The target was a CdiI immunity protein domain-containing protein, possibly just one domain of it. Its site was a mostly helical surface that mixed lysines and acidic residues with aromatic and aliphatic patches, and the binder was an antibody Fv.

Target sequence: MPVQKYKKYYTLMFDQNKELFDHFAKIHHGYQADPSAWSDQFHQVGQDIKDVMRDWERRLCSGTERGHYAQYSSKLAEKFWLEIKQEFPLIDEVGLIKKQLAHSRLLKK

Starting binder: VH: QVQLQQSGPGLVKPSGTLSLTCAVSGASISNRRLLSWVRQSPGRGLEWIGGITYYGATYYSPSLKSRVTMSVDQPKNQFSLHLTSVTAADTAVYYCARKIVIDEYWGQGTLVTVSS VL: DIQLTQSPSSLSVSVGDRVTITCRASQAIDKLLAWYQQKPGKAPKLLLYAVDDLESGVPSRFSGSGSGTDFTLTISSLQPEDFATYYCQHQNYFWFFGGGTKVEIK

In silico complex, binder last:
């Protein structure tokens, strides 16, 4: 498997969206240190950046989903998200606030 | 190409402050990645000290957090380590490192000895 | 707090041997697990990234596998230049290193 393809696509994604990524990096750091203070920005900007990340995942995997390349495409996607998690370890937490808020409201009843 | 050049004193007195600087050439530190310091005591394993982002956010090893500070000097393309109240246990080779998706670069290492 | 335990701590082996080094995490971790080679007087050199991705210029005799808590570095046929100390490393915001495995000539 060409290791360079998912690294190349990560680099292109970042470079073409540098302002968004730099902005989210600061929010992500703030969220790690103080989730309650940064939650709104983390989940709002986090949705935007995850949409970009999903679009680039689709571009990365384009043309490799068929035949004997299907396993290769799945592995590329896995590695692409590992590169993302190296930069943004909390990326999978984007969206969890809705579940926590719903849970809190149920406990008050 | 990209190089990390370390500088700083190799001898520090007990209770003093260990201070090291890592100068980056061939690439800007304002790029996006964590800049780290790692140390290795003689004949021992690698120990991560901490890291700093180009915009100044810090992450410190819990065991050293009370004694460590890091800083970035973007105009000089440098980042620095300060470790206070040193003892003989802080004698080690200190490395700076820049780890990113495409490239990983390490400084040459600086032996710092803590001795009277 | 994540601890990485490498085994064995040292190996005595001959050129041509198959070498297997294990890294065990104190809790399940994702696949941000790297392997480093270090020779005396030198900075660590990255060998593998993300469990099984070889860095540029690293010979194909090096391979990695694992998930969860158990990860393995394999050298399929040891060469003279492979006598070194090997470290596993995991990262999130913090970096975690294994204790190292010294591979020595028998």
């Amino acid at each position: 498997m060409p290791v360079q393809k998912y690294k190349k696509y990560y680099t292109l994604m970042f470079d073409q969206n540098k302002e968004l990524f730099d902005h989210f990096a600061k929010i992500h750091h703030g969220y790690q240190a103080d989730p309650s203070a940064w939650s709104d920005q983390f989940h709002q900007v986090g949705q935007d950046i995850k949409d970009v990340m999903r679009d680039w995942e689709r571009r990365l995997c384009s043309g490799t989903e068929r035949g004997h390349y299907a396993q290769y495409s799945s592995k590329l996607a896995e590695k692409f998200w590992l590169e993302i998690k190296q930069e943004f370890p909390l990326i999978d937490e984007v969206g969890l606030i809705k579940k926590q808020l719903a849970h809190s409201r149920l406990l008050k009843k | 190409q990209v190089q990390l050049q370390q500088s700083g004193p190799g001898l520090v007195k007990p209770s003093g402050t260990l201070s090291l600087t890592c100068a980056v050439s061939g690439a800007s530190i304002s790029n996006r990645r964590l800049l780290s310091w790692v140390r290795q005591s003689p004949g021992r394993g690698l120990e991560w000290i901490g890291g700093i982002t180009y915009y100044g956010a810090t992450y410190y090893s819990p065991s050293l957090k009370s004694r460590v500070t890091m800083s970035v000097d973007q105009p000089k393309n440098q980042f620095s380590l300060h470790l206070t109240s040193v003892t003989a246990a802080d004698t080690a080779v200190y490395y700076c490192a820049r780890k990113i998706v495409i490239d990983e670069y390490w400084g040459q290492g600086t032996l710092v000895t803590v001795s009277s | 707090d994540i601890q990485l335990t490498q085994s064995p701590s040292s190996l005595s082996v001959s050129v041509g041997d198959r070498v297997t080094i294990t890294c065990r995490a104190s809790q399940a971790i994702d696949k941000l697990l790297a392997w480093y080679q270090q020779k005396p007087g030198k900075a660590p050199k990255l060998l593998l990234y993300a469990v099984d991705d070889l860095e540029s210029g690293v010979p194909s005799r090096f391979s990695g596998s694992g998930s969860g808590t158990d990860f393995t570095l394999t050298i399929s046929s040891l060469q003279p230049e492979d006598f070194a100390t090997y470290y596993c490393q995991h990262q999130n915001y913090f970096w975690f290193f294994g204790g190292g495995t010294k591979v020595e000539i028998k």

All structures were computed, as was every call on whether binding rose, fell or held. Numbering runs sequentially along each chain, without an antibody numbering scheme. Residues marked VH or VL belong to the binder. Each design was built on and compared with the reference, meaning the best design so far, initially the starting Fv.

## Design 1: VL Asp30Glu and Leu54Ala

VL Asp30 grazed target Lys85, while VL Leu54 had no consistent contact. Once both substitutions were introduced, the predicted interaction stayed about the same. VL Glu30 formed a salt bridge with Lys85, and VL Ala54 made no lasting contact. The extra reach may have been worth little because exposed ion pairs compete with water.

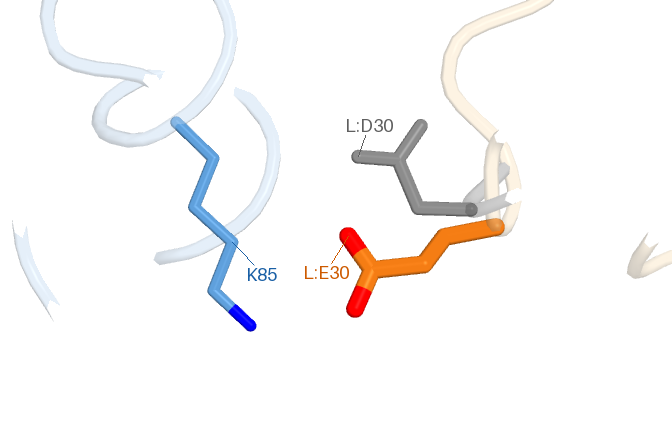
VL Asp30Glu beside target Lys85, with the old side chain in gray, the new one in orange and target residues in blue. Dashes in these pictures mark polar contacts in a single prediction; the discussion ignores those that don't recur across predictions.

## Design 2: VL Asn92Tyr and Tyr93Ile

VL Asn92 rested on target Pro89. VL Tyr93 hydrogen-bonded to target His28 and also touched Gln32 and Pro89. The predicted verdict was essentially unchanged binding. Both new residues touched Pro89, and VL Ile93 kept Gln32 but lost His28. That hydrogen bond seemed dispensable, unless the larger residue at VL 92 compensated.

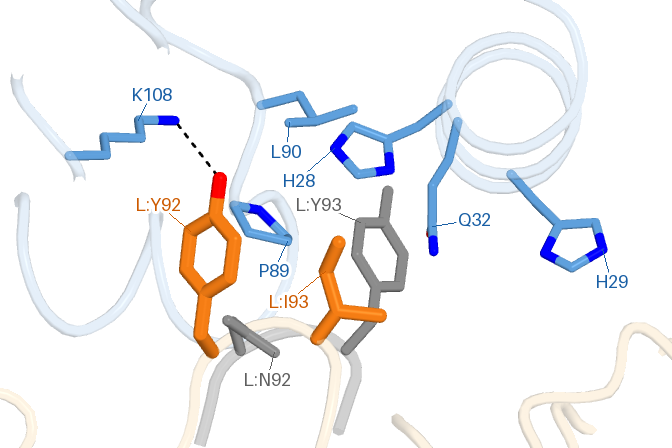
VL Asn92Tyr and Tyr93Ile near target His28, Gln32 and Pro89.

## Design 3: VL Glu55Ile

VL Glu55, in CDR-L2, formed a salt bridge with target Lys7. The computed outcome was a loss of binding. No reliable bound arrangement emerged, so I could only suspect that an acid suited the surroundings of Lys7 better than a hydrocarbon did.

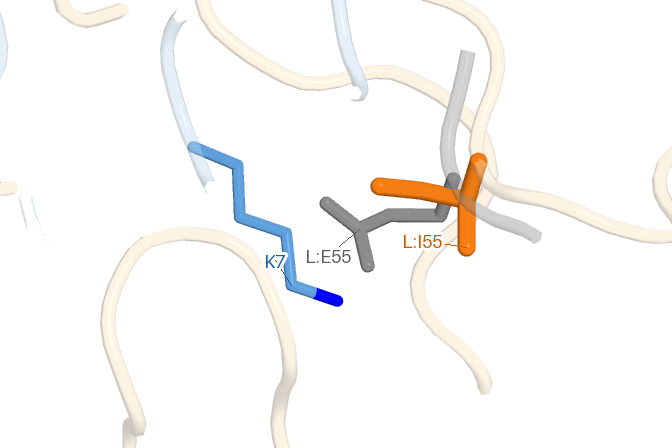
VL Glu55Ile near target Lys7.

## Design 4: VH Ser30Arg and VL Asp52Leu

VH Ser30 brushed target Lys18, and VL Asp52 formed salt bridges with target Lys75 and Lys79. I'd call this pair a heavy loser for predicted binding. The complex could not be modelled with confidence. Removing an acid from between lysines and adding a positive charge near another were both plausible causes, which this design could not separate.

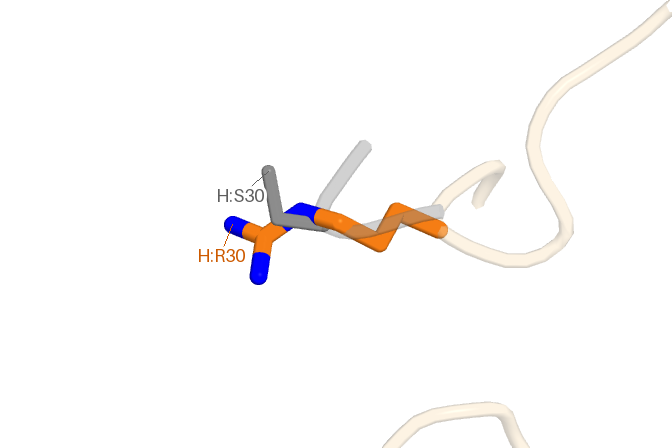
VH Ser30Arg, with no target residue close enough to be drawn.

## Design 5: VL Asp52Gln

This substitution changed only VL Asp52, the partner of target Lys75 and Lys79. If I had to sum up the prediction, it'd be much worse. Again there was no dependable pose. Glutamine can hydrogen-bond but carries no charge, which suggested that polarity alone could not replace the aspartate.

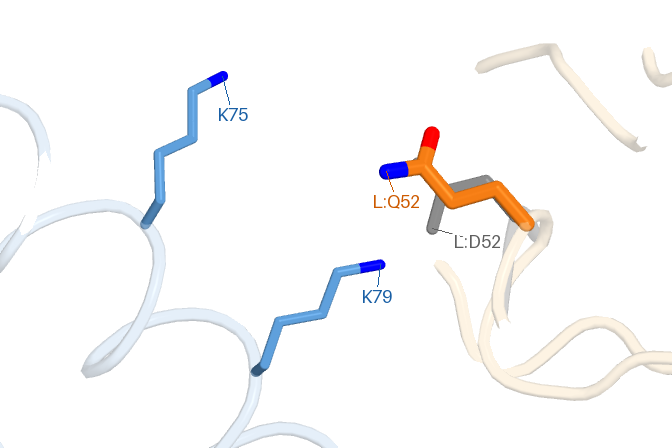
VL Asp52Gln near target Lys75 and Lys79.

## Design 6: VH Asn31Asp and VL Asn92Thr

VH Asn31 had no consistent contact, and VL Asn92 lay against target Pro89. With both substitutions in place, the predicted interaction strengthened, and this became the reference. VH Asp31 lightly touched target Phe14 and Lys18, while VL Thr92 skimmed target Gln86. Elsewhere, VH Tyr55 lost its hydrogen bond to the target Ala25 backbone. An acid near Lys18 may have helped, but the contacts explained little and neither substitution could take the credit.

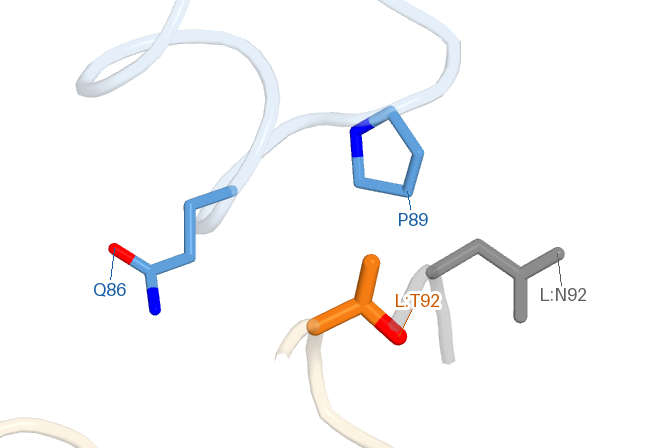
VL Asn92Thr near target Gln86 and Pro89.

## Design 7: VH Tyr54Asn and VL Thr92Trp

VH Tyr54 lay against target Asp22 and hydrogen-bonded to it, whereas VL Thr92 only skimmed target Gln86. The computed verdict was reduced binding. VH Asn54 lost touch with the target, and VL Trp92 settled against Pro89. Since an aromatic at VL 92 had been tolerated in design 2, I suspected asparagine's short reach, though tryptophan's bulk could also have hurt.

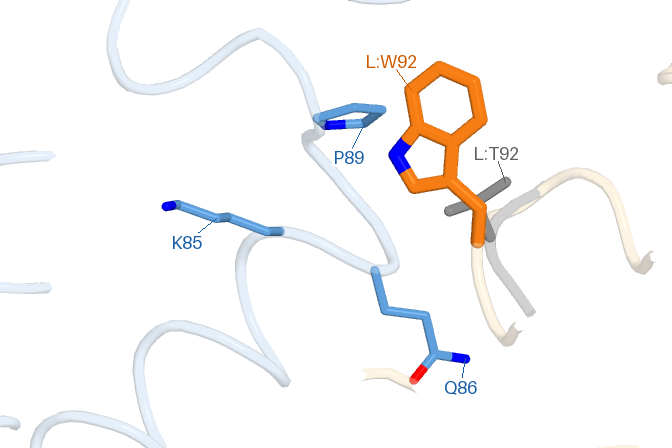
VL Thr92Trp near target Lys85, Gln86 and Pro89.

## Design 8: VL Glu55Ile on the updated reference

In this reference, VL Glu55 no longer held a steady target contact. The predicted outcome was a loss of binding. VL Ile55 made no lasting contact either, and VL Ala50 lost its packing with target Lys79. Direct contacts did not explain this repeat loss, but the glutamate may have supplied longer-range attraction or supported its loop.

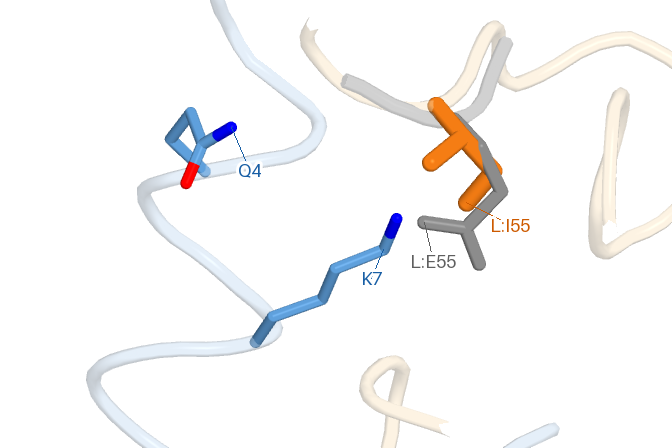
VL Glu55Ile near target Gln4 and Lys7.

## Design 9: VH Tyr55Leu and VL Tyr49Arg

VH Tyr55 covered target Ala25 and Lys26, and the framework residue VL Tyr49 leaned on target Lys7. I'd call the pair neutral for predicted binding. VH Leu55 lost its hold on the target. VL Arg49 gained a salt bridge with target Glu83 but put its positive charge beside Lys7, so gains and losses may have cancelled.

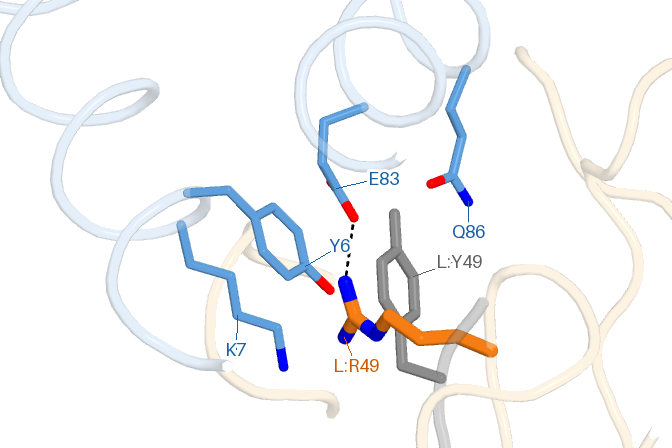
VL Tyr49Arg near target Lys7, Glu83 and Gln86.

## Design 10: VL Lys31His

VL Lys31, in CDR-L1, paired with target Glu78 and lay along Leu82. In a word, the prediction was worse. VL His31 kept the Leu82 contact but lost the salt bridge. Histidine is shorter and mostly uncharged at neutral pH, so this position probably needed a long, positive side chain.

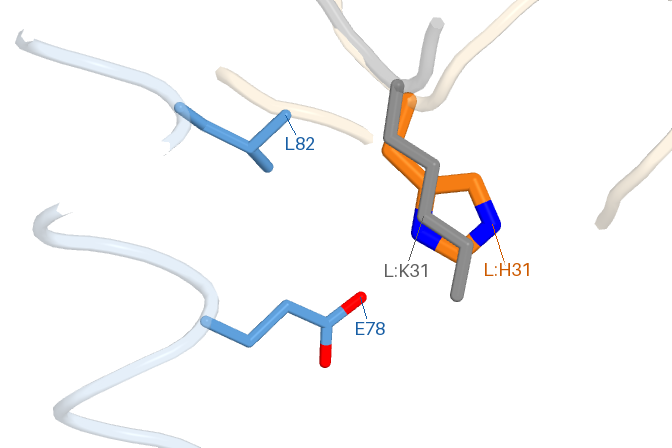
VL Lys31His near target Glu78 and Leu82.

## Design 11: VH Ile102His

VH Ile102, in CDR-H3, touched target Thr11. Once histidine was introduced, the predicted interaction persisted much as before. VH His102 instead contacted target Lys7 and Glu83, hydrogen-bonding to the latter. It apparently traded a hydrophobic contact for polar ones of similar value.

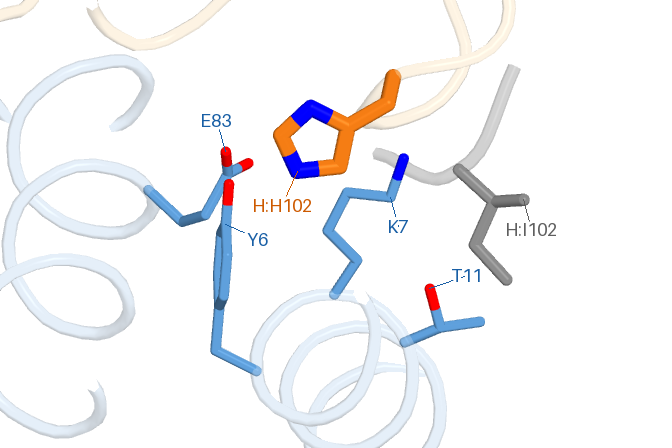
VH Ile102His among target Lys7, Thr11 and Glu83.

## Design 12: VL Asp53Tyr

VL Asp53 sat against target Tyr6 and hydrogen-bonded to it. The predicted verdict was sharply reduced binding. No trustworthy pose was found. Tyrosine probably crowded this spot, and it also removed a negative charge that had paired with target Lys79 in the starting complex.

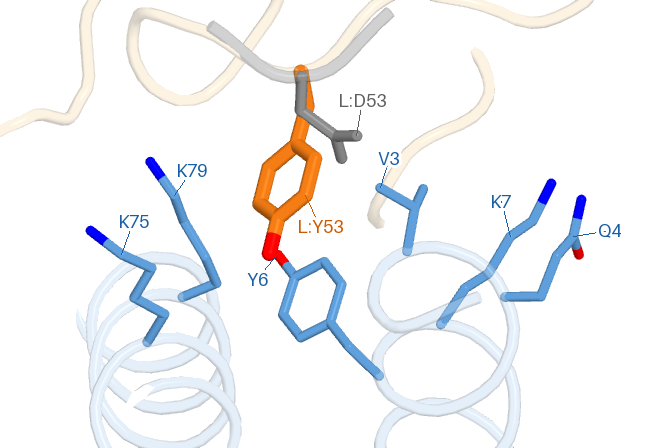
VL Asp53Tyr near target Tyr6, Lys7, Lys75 and Lys79.

## Design 13: VH Ala57Leu

VH Ala57, in CDR-H2, touched target His29. The computed outcome was no real change in binding. VH Leu57 reached target Lys26 as well, and the VH Thr58 backbone gained a hydrogen bond to His29 while VH Tyr59 lost its own. There seemed to be room for bulk, but it rearranged contacts without a net benefit.

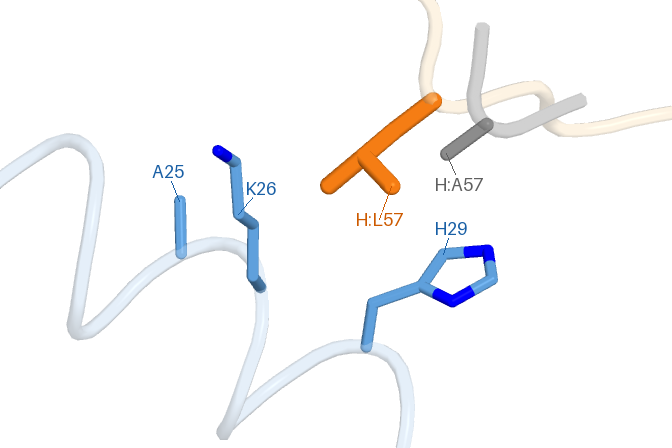
VH Ala57Leu near target Ala25, Lys26 and His29.

## Design 14: VH Tyr55Phe and VL Leu32Tyr

VH Tyr55 lay over target Ala25 and Lys26, and VL Leu32 nestled against target Leu82, Lys85 and Gln86. I'd call this combination neutral for predicted binding. Both replacements kept those contacts. VH Phe55 also reached target His29, and VL Tyr32 hydrogen-bonded to the Leu82 backbone. Either the added contacts mattered little or the substitutions offset each other.

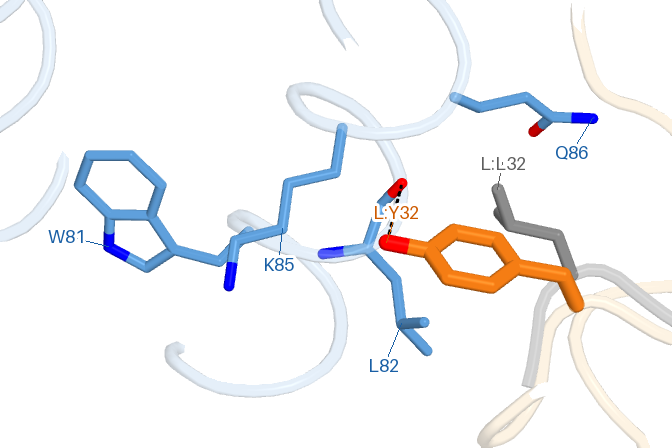
VL Leu32Tyr near target Leu82, Lys85 and Gln86.

## Design 15: VH Tyr55Phe

Here VH Tyr55, over target Ala25 and Lys26, was replaced alone. My word for the prediction would be better, and this became the reference. VH Phe55 kept both contacts, while VH Arg32 gained a hydrogen bond to the target Phe21 backbone. The tyrosine had already lost its own hydrogen bond, so dropping the hydroxyl may have eased burial while preserving the packing that leucine had lost. By comparison, VL Leu32Tyr had probably cancelled this benefit in design 14.

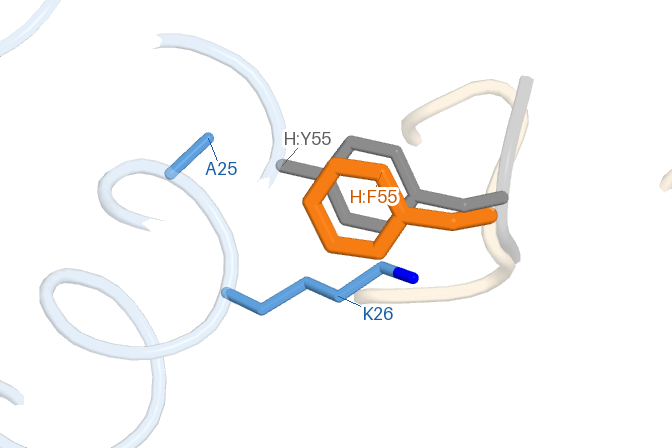
VH Tyr55Phe against target Ala25 and Lys26.

## Design 16: VL Asp52Val and Thr92Asp

VL Asp52 paired with target Lys79, and VL Thr92 now rested on target Pro89. Once both were replaced, the predicted interaction weakened greatly. No credible pose remained. Every design lacking VL Asp52 had suffered this way, so the lost acid was my main suspect, and the effect of VL Asp92 stayed unknown.

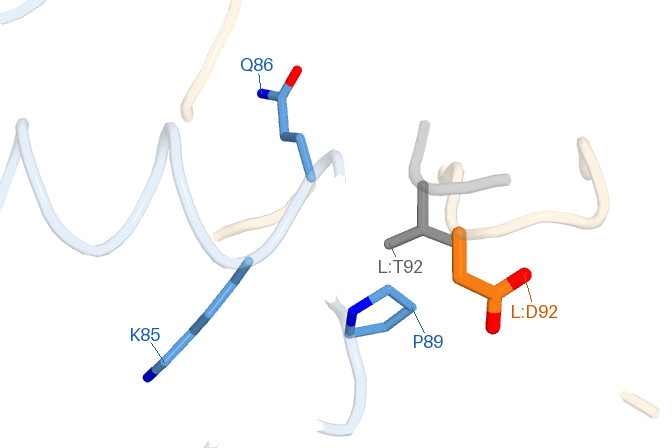
VL Thr92Asp near target Lys85, Gln86 and Pro89.

## Design 17: VH Arg32Gly and VL Gln91Asn

VH Arg32 touched target Phe14, Phe21 and Phe88, hydrogen-bonded to the Phe21 backbone, and formed salt bridges with target Asp22 and Glu87. VL Gln91 just grazed target Gln86. The predicted verdict was improved binding, making this the reference. VH Gly32 had no steady contact and VL Asn91 still grazed Gln86, but neighboring VH Arg33 picked up Phe14 and Asp22. Glycine may have given it room or loop flexibility to take over, although neither substitution was tested alone.

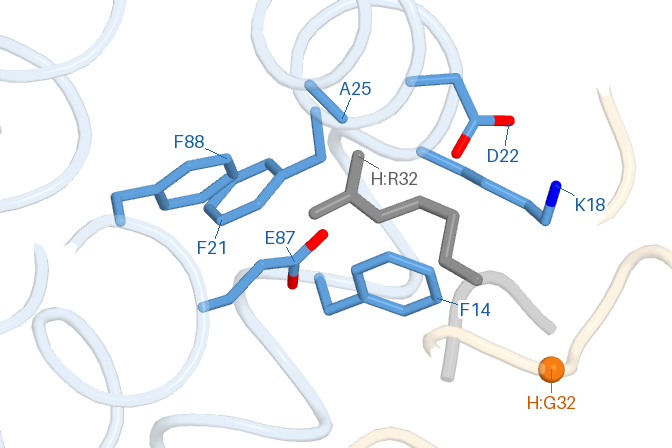
VH Arg32Gly near target Phe14, Phe21, Asp22, Glu87 and Phe88.

## The final design and the target's preferences

Design 17 was the best overall, with a confidently modelled interface and far better predicted binding than the start. It carried VH Asn31Asp, Arg32Gly and Tyr55Phe, plus VL Gln91Asn and Asn92Thr.

Final binder: VH: QVQLQQSGPGLVKPSGTLSLTCAVSGASISDGRLLSWVRQSPGRGLEWIGGITYFGATYYSPSLKSRVTMSVDQPKNQFSLHLTSVTAADTAVYYCARKIVIDEYWGQGTLVTVSS VL: DIQLTQSPSSLSVSVGDRVTITCRASQAIDKLLAWYQQKPGKAPKLLLYAVDDLESGVPSRFSGSGSGTDFTLTISSLQPEDFATYYCQHNTYFWFFGGGTKVEIK

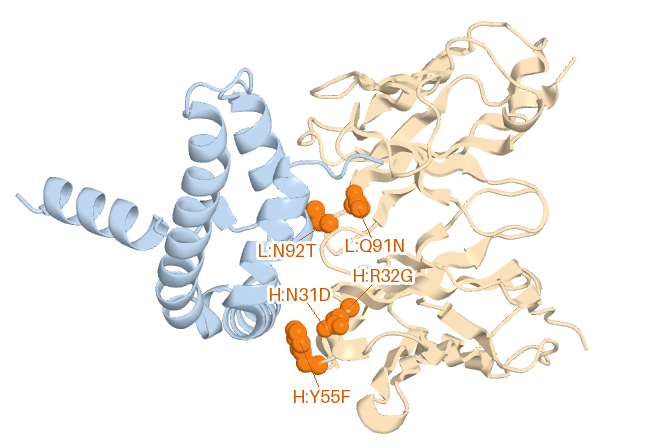
The whole final complex, with the target in pale blue, the binder in pale orange and side chains that differ from the start as orange spheres.

Above all, the predictions favored an acidic CDR-L2: VL Asp52 facing target Lys75 and Lys79, VL Asp53 against target Tyr6 and Lys79, and VL Glu55 even without a steady contact. They also favored a long cation at VL 31 for target Glu78. In the final model, VH Arg33 played a similar role for target Asp22 and Glu87, though it was never substituted.

Around those charges, the predictions favored phenylalanine at VH 55 over target Ala25 and Lys26. More tentatively, they favored tyrosine at VH 54 for target Asp22 and leucine at VL 32 against target Leu82. VH 57 and VH 102 each tolerated an alternative without gain.

The changes to avoid, on these predictions, were neutralizing the CDR-L2 acids, putting a bulky ring at VL 53, and weakening the positive charge at VL 31. Adding a salt bridge or hydrogen bond elsewhere was often not enough to improve predicted binding.